The target is a four-Cys motif protein of the metallo-mystery pair system from Bradymonadales, and the sequence used here may be a single domain of it.

Target sequence: MPLNTSPLTRTLLLPTLLLLIAGCGSAEDDATTQPLTLNFAAQVGQEAFACGQTYEGLGSTQTTFEPFDFRVFISEIELRDDGGQWQPLNLDQDGIWQHQNLALLDFEDATGRCQNGSAETRDIVTGTLPEGTYDALRFTIGVPFELNHIDAATAPSPLNTTAMFWSWLGGYKFMRIEGATTGLDTGWQFHLGSTGCEPAEGGGATSCANPNRARVELSDVDFDADTLIFDLAELVAGANLDQHQESTPSGCMSGPTDSDCQPFFSALNLPHSEQSPEPRQVVRIQAR

The modelled site consists mostly of loops, with a few strand residues, and mixes aromatic, polar and charged side chains. The binder is an 84-residue minibinder.

Starting design: MVIPFKDDYELMMAYDYLEIDGLLYFLVSPDNVKITKMNGETYLVPLEEGDFIDEDGNEPDAKYWLRFENEELFELIKEIIKKY

In silico complex, binder last:
Amino acid sequence: MPLNTSPLTRTLLLPTLLLLIAGCGSAEDDATTQPLTLNFAAQVGQEAFACGQTYEGLGSTQTTFEPFDFRVFISEIELRDDGGQWQPLNLDQDGIWQHQNLALLDFEDATGRCQNGSAETRDIVTGTLPEGTYDALRFTIGVPFELNHIDAATAPSPLNTTAMFWSWLGGYKFMRIEGATTGLDTGWQFHLGSTGCEPAEGGGATSCANPNRARVELSDVDFDADTLIFDLAELVAGANLDQHQESTPSGCMSGPTDSDCQPFFSALNLPHSEQSPEPRQVVRIQAR
Amino acid sequence: MVIPFKDDYELMMAYDYLEIDGLLYFLVSPDNVKITKMNGETYLVPLEEGDFIDEDGNEPDAKYWLRFENEELFELIKEIIKKY
Repeated sequence: MPLNTSPLTRTLLLPTLLLLIAGCGSAEDDATTQPLTLNFAAQVGQEAFACGQTYEGLGSTQTTFEPFDFRVFISEIELRDDGGQWQPLNLDQDGIWQHQNLALLDFEDATGRCQNGSAETRDIVTGTLPEGTYDALRFTIGVPFELNHIDAATAPSPLNTTAMFWSWLGGYKFMRIEGATTGLDTGWQFHLGSTGCEPAEGGGATSCANPNRARVELSDVDFDADTLIFDLAELVAGANLDQHQESTPSGCMSGPTDSDCQPFFSALNLPHSEQSPEPRQVVRIQAR
Repeated sequence: MVIPFKDDYELMMAYDYLEIDGLLYFLVSPDNVKITKMNGETYLVPLEEGDFIDEDGNEPDAKYWLRFENEELFELIKEIIKKY
């Protein structure tokens, strides 16, 4: 029998090493960060958005509007500190509404005429950023390119929300706003998303000619007191919601040659049809 | 049996038309579309990119096609898309 084995010495070292490794894997508190909640709401002018409501006086024809949907992806959220530096909001990874730097806002609750919706709603974004004072906000209306062309069937929430999905090539609807108008009683729609995409080998896209991601920047924000309003009346103010061009969708589905899209793209500060945008306050600050 | 689409925009429009008509329509991968009828029956329909010559020997102005094996589903989808 071999007399030269000292299993006790090696056994004692192994437990000690494993304990040190386990101790190093513990999460640390970051005392230099603070939580932040962004509060959003959807409105139609000064009225709260809700499924089952009827709104009047919208667009160039002053039409009626009965909602079917109002959902928005936002991403790349940053706040400006008192030194003038933009700090990313590190989103809470809740497995439901927020993934990486992307959040879904859902203002429809599947009541009234919102029949393709979901009962669950989401009007906040939560995260952390460095401790400090902040007075401005910027973000993207849209899904980042690197997330926009993934396989929705296997995507993490909220990118598995099939109602917000267009196609593997075009990606997601960044905004989905729908309703009936007086002239378009079967439905009017605004679907914002990337177009003119080039397929990648093995899936997704290598680029899109029209990314259609809208940038929002708001100054003088009081994050303790203000709500950030998505205002449908501002989005549609320049548009005829009662008619659409022959051989185009009702409303706008981001078609690069669909002139029905121009007022909405202009309102969101997006180029369309080689016209310079005249942006509106589609997203605005409102004190609580 | 095939349904041609000129570009990605027309493909996305067809997606929305089927949803309006009460079908569940999911583009689950670059290679196929999942269509669920109201009775719960689900079909996985191949999506192809490239040049195509149809059954009549024509080359439609199209980048994408859905390839159907089920004739009833093909006629249903074709009718819905034509309607809008």

All structures and binding effects described here are computational predictions, with no experimental measurements behind them. Every mutation is in the binder, and each mutant is built on and compared with the baseline, the best design up to that point.

## Mutant 1: Tyr9→Glu + Glu49→Gln

Per the model, Tyr9→Glu + Glu49→Gln moves binding downward from the starting design. The first mutation replaces an aromatic ring on binder helix 1 with a carboxylate, and the second removes a charge from strand 4. Neither design is placed reliably on the target, so contacts cannot explain the difference. The starting design remains the baseline.

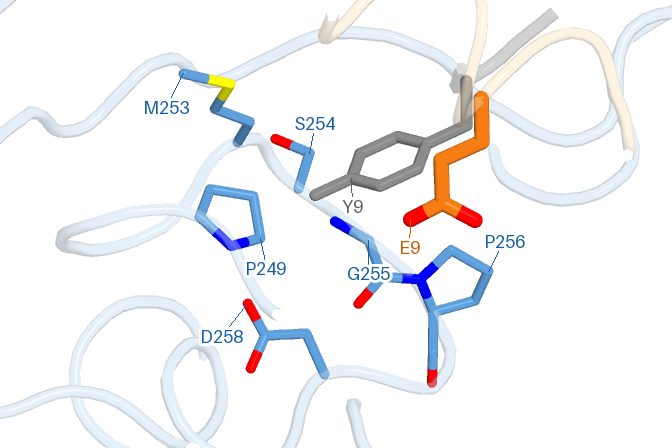
Tyr9→Glu, with the old side chain gray, the new one orange, and target residues including Met253, Ser254 and Gly255 blue. Each close-up shows one of several predicted models, with close polar atoms joined by dashes; some don't hold up in repeat predictions, and the text doesn't count them.

## Mutant 2: Leu27→Gln

Leu27→Gln is predicted to enhance affinity. The binder now takes a credible position, in which Gln27, on strand 2, lies against target Trp168 and hydrogen-bonds to its backbone. A leucine side chain cannot make that bond, so the amide plausibly helps fix the binder's orientation on this loop. Gln27 is carried forward.

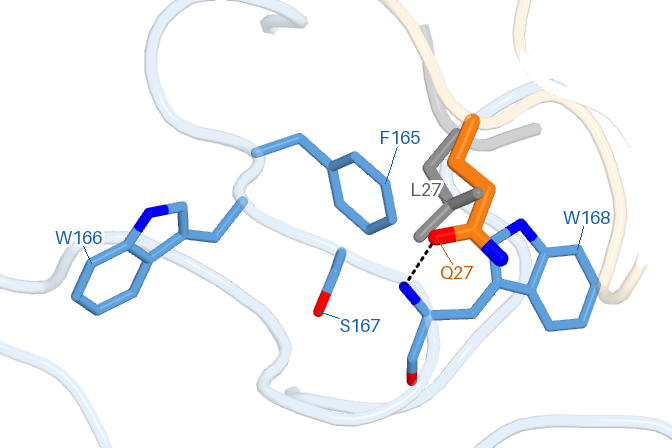
Leu27→Gln beside target Phe165, Trp166, Ser167 and Trp168.

## Mutant 3: Met12→Gln + Tyr25→Ser

If we introduce Met12→Gln + Tyr25→Ser, we see much looser predicted binding. In the baseline, Met12 on helix 1 rests against target Trp166 and Ser167, while Tyr25 on strand 2 hydrogen-bonds to the backbone of target Phe165. The mutant has no dependable placement. Glutamine may be too polar for the tryptophan surface and serine too short to reach the backbone, but their effects cannot be separated. Neither is kept.

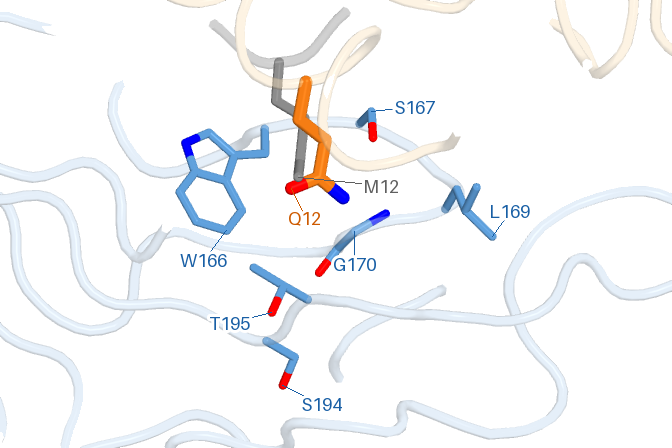
Met12→Gln with target Trp166, Ser167, Leu169 and Gly170.

## Mutant 4: Asp8→Gln + Asp16→Tyr

The model flags Asp8→Gln + Asp16→Tyr as sharply down in affinity. Both positions lie on binder helix 1. Asp8 touches target Leu169, whereas Asp16 hydrogen-bonds to target Trp166 and His191, forms a salt bridge with target Lys173 and contacts target Met253.

The model can no longer settle on an arrangement for the complex. Putting a bulky neutral ring into that polar network is the likelier cause, although Gln8 may contribute. The baseline stands.

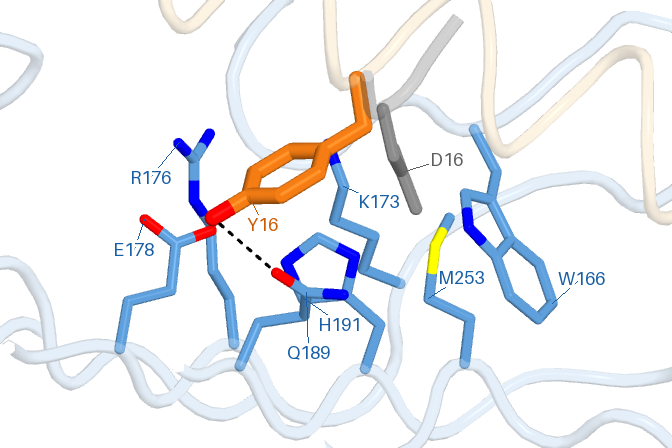
Asp16→Tyr among target Trp166, Lys173, His191 and Met253.

## Mutant 5: Gln27→Glu

Gln27→Glu in the binder greatly weakens computed binding. The baseline's glutamine hydrogen-bonds to the backbone of target Trp168, and with glutamate the whole docking becomes uncertain. The two side chains have nearly the same shape, which suggests that the cost comes from the negative charge or the missing amide donor. Gln27 stays.

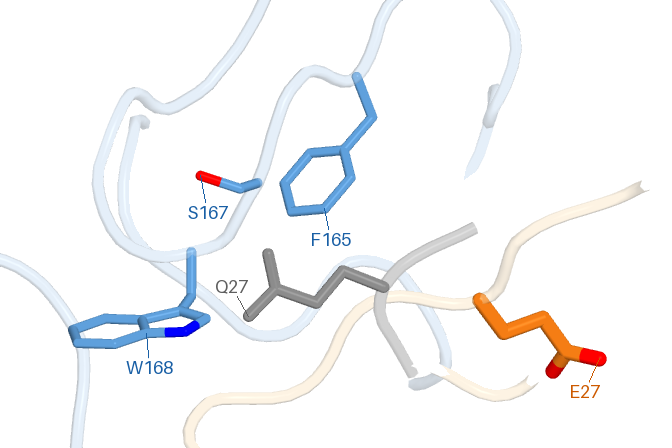
Gln27→Glu next to target Phe165, Ser167 and Trp168.

## Mutant 6: Asp8→Asn + Val28→Ile

Per the model, binding after Asp8→Asn + Val28→Ile moves strongly upward. Binder Asn8 keeps the contact with target Leu169 and adds a hydrogen bond to target Ser167. On strand 2, Val28 only grazes target Asp151 and Trp168, and isoleucine adds an equally light contact with target Ala153.

Elsewhere, binder Tyr9 now meets target Ser254, binder Met12 gains a backbone hydrogen bond with target Trp166, and binder Ile20 reaches target Gln189. This suggests that helix 1 seats better along its length, though neither mutation can be credited alone. Both join the baseline.

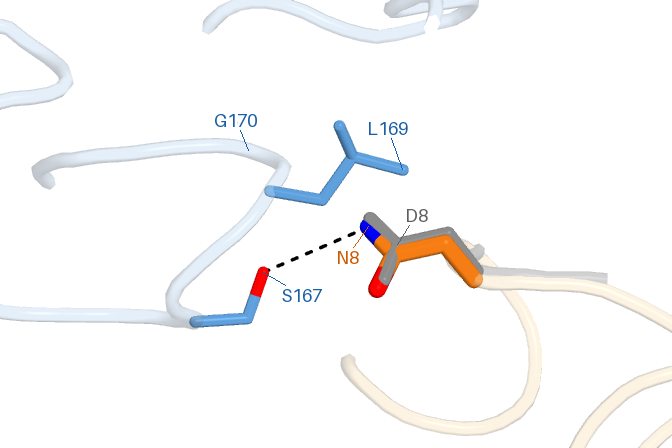
Asp8→Asn with target Ser167, Leu169 and Gly170.

## Mutant 7: Ile20→Val + Pro30→Val

The prediction marks Ile20→Val + Pro30→Val as strongly affinity-reducing. In the baseline, Ile20 on helix 1 leans on target Gln189, and Pro30, in a loop, sits against target Trp168. The mutant cannot be positioned with confidence. Valine shortens the reach of position 20, and at position 30 it removes a rigid ring that suits an aromatic face. Either loss could matter, and both mutations are dropped.

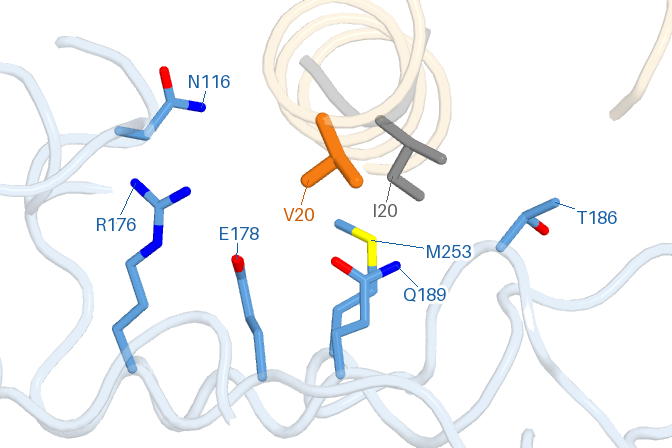
Ile20→Val near target Arg176, Glu178, Thr186 and Gln189.

## Mutant 8: Asp16→Leu + Leu24→Val

With Asp16→Leu + Leu24→Val, we should expect much looser binding. Binder Leu16 touches target Gln189 and Met253, but cannot reproduce aspartate's bonds to target Trp166, His191 and Lys173. On strand 2, Val24 gives up leucine's faint contact with target Asn116. Binder Tyr9 also loses its contact with target Ser254 and its hydrogen bonds to the backbone of target Met253 and Gly255.

Hydrophobic contact appears to be a poor substitute for the polar network at position 16, although the second mutation clouds that reading. The baseline is unchanged.

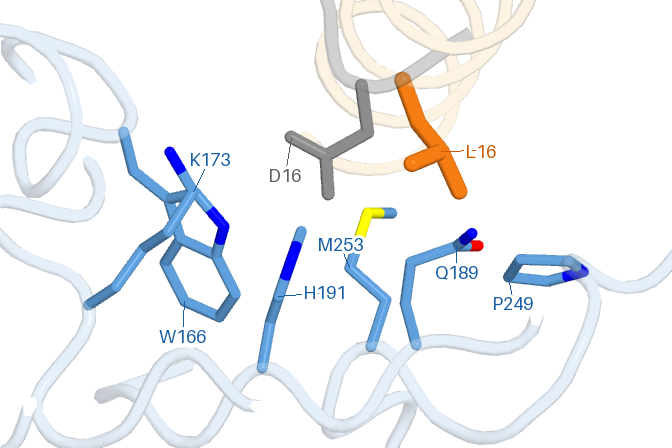
Asp16→Leu with target Trp166, Lys173, Gln189, His191 and Met253.

## Mutant 9: Asn8→Tyr + Asp16→Glu

For Asn8→Tyr + Asp16→Glu, predicted affinity is flagged as far down. No trustworthy complex emerges. Tyrosine replaces the small binder amide that bonds to target Ser167. Glutamate preserves the charge facing target Lys173, but its extra methylene may misalign the hydrogen bonds to target Trp166 and His191. The paired change leaves that explanation unproven, and neither mutation is retained.

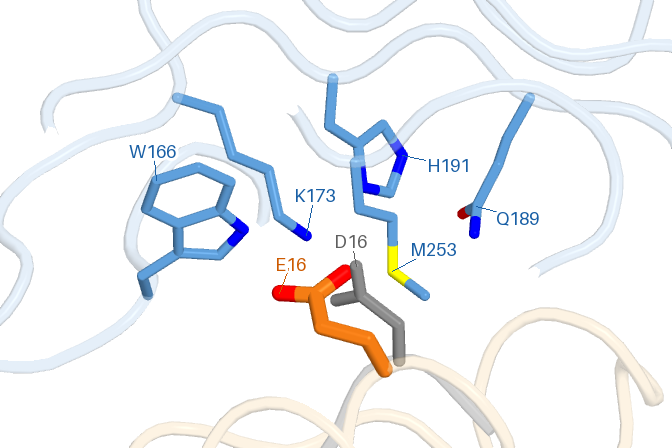
Asp16→Glu among target Trp166, Lys173, His191 and Met253.

## Mutant 10: Glu19→Tyr

Glu19→Tyr in the binder is predicted to weaken binding severely. Glu19, on helix 1, forms salt bridges with target Lys173 and Arg176, and the tyrosine mutant has no well-defined binding mode. This basic patch probably favors a counter-charge, and the larger ring may also be hard to accommodate. Glu19 stays.

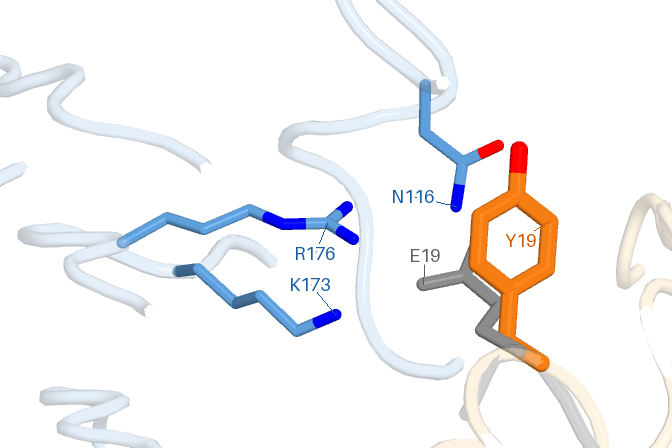
Glu19→Tyr, superimposed on the earlier design's pose, with target Asn116, Lys173 and Arg176.

## Mutant 11: Phe26→Trp + Pro30→Ile

Modelled binding after Phe26→Trp + Pro30→Ile moves far below the baseline. Binder Phe26, on strand 2, nestles against target Ala152, Ala153, Thr162 and Phe165, while binder Pro30 meets target Trp168. The mutant's placement is unreliable.

Tryptophan may be too large for this mostly nonpolar patch. However, both this mutant and mutant 7 replace Pro30 and fare badly, so losing the proline is also a plausible cause. Both mutations are discarded.

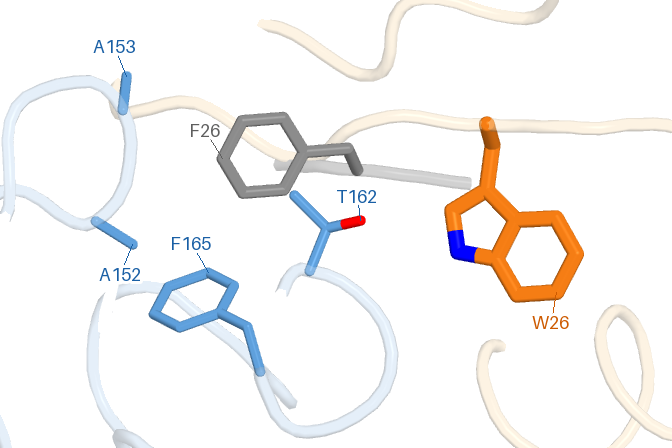
Phe26→Trp, superimposed on the earlier design's pose, with target Ala152, Ala153, Thr162 and Phe165.

## Mutant 12: Tyr17→Met

Tyr17→Met is computed to be strongly affinity-reducing. Tyr17, on binder helix 1, lies against target Pro249 and Met253, whereas methionine makes no lasting contact. Binder Tyr9 also loses touch with target Ser254, and a new backbone hydrogen bond between binder Gln27 and target Trp168 does not compensate. The broad, rigid ring seems to cover this loop in a way that a flexible chain cannot. Tyr17 is retained.

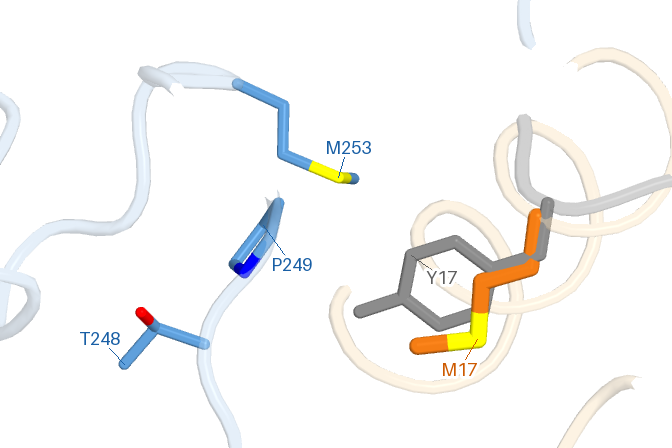
Tyr17→Met beside target Thr248, Pro249 and Met253.

## Mutant 13: Ile20→Met + Leu76→Glu

If we introduce Ile20→Met + Leu76→Glu, we see tighter predicted binding. Binder Met20 contacts target Gln189 as isoleucine does, and position 76, on helix 2, has no consistent target contact before or after. Target Lys173 changes partners, losing its salt bridge with binder Glu19 and gaining a hydrogen bond with binder Tyr25, which releases the backbone of target Trp166.

These exchanges do not clearly explain the gain or show which mutation supplies it. Both enter the baseline.

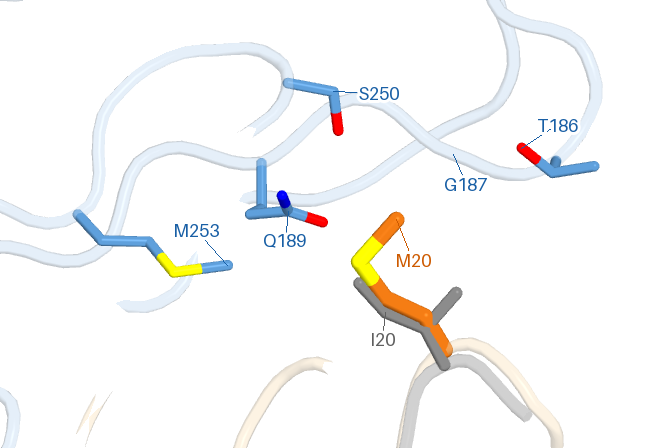
Ile20→Met with target Thr186, Gly187, Gln189, Ser250 and Met253.

## Mutant 14: Gln27→Glu

On this baseline, the model flags Gln27→Glu as down in affinity. The drop is smaller than in mutant 5, and the binder stays docked. Glu27 keeps the packing and backbone hydrogen bond with target Trp168, and also touches target Phe165 and Ser167. Binder Tyr9 reaches target Thr195, binder Met12 reaches target Gly170, and target Lys173 switches from binder Tyr25 back to Glu19.

The added contacts bring no net benefit. A cost for partly burying a carboxylate against this loop would fit both glutamate results. Gln27 stays.

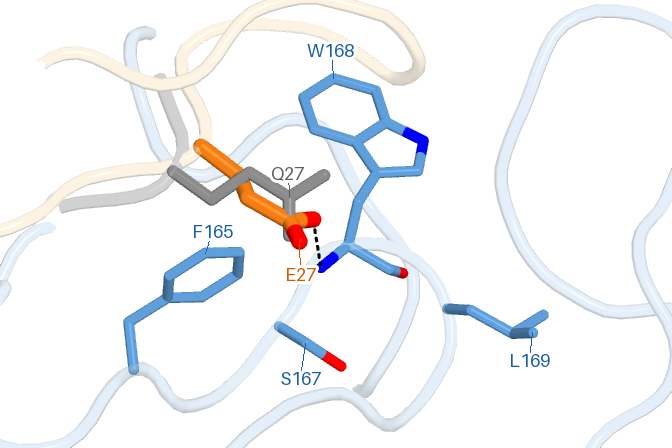
Gln27→Glu with target Phe165, Ser167, Trp168 and Leu169.

## The final design

The best design is mutant 13, which carries Asp8→Asn + Ile20→Met + Leu27→Gln + Val28→Ile + Leu76→Glu. Its interface is modelled with confidence, and its predicted binding is far better than that of the start.

Final sequence: MVIPFKDNYELMMAYDYLEMDGLLYFQISPDNVKITKMNGETYLVPLEEGDFIDEDGNEPDAKYWLRFENEELFEEIKEIIKKY

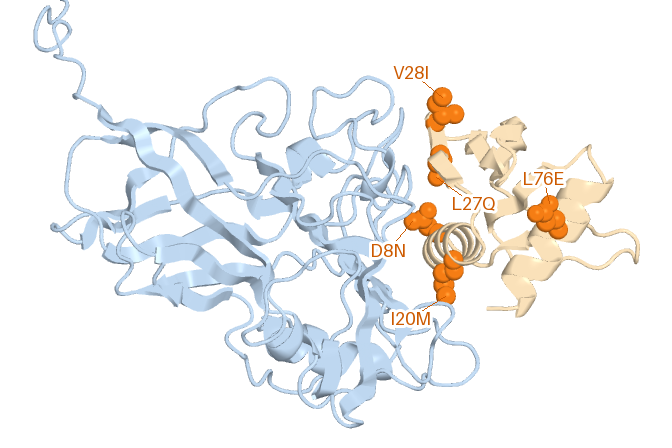
The whole final complex, with the target pale blue, the binder pale orange and side chains that differ from the start shown as orange spheres.

## What this target wants

The predictions favor an interface carried by binder helix 1 and strand 2. Its polar center is a short carboxylate, binder Asp16, engaging target Trp166, Lys173 and His191, with binder Glu19 nearby pairing with target Arg176. Along the target loop from Phe165 to Leu169, neutral amides are favored at binder positions 27 and 8, though only position 27 is tested alone.

Packing surrounds these bonds. Binder Tyr9, Met13 and Tyr17 cover the target loop around Met253, with the clearest evidence for the ring at position 17. Binder Met12 and Tyr25 meet target Trp166, binder Phe26 occupies the patch by target Phe165, and binder Pro30 rests on target Trp168. Binder Ile28, Met20 and Glu76 are supported only as members of pairs.

The predictions argue against a negative charge at binder position 27, tyrosine in place of the acid at 19, and methionine in place of the ring at 17. Less directly, the paired mutants discourage lengthening or neutralizing Asp16, enlarging Phe26, and replacing Met12, Tyr25 or Pro30.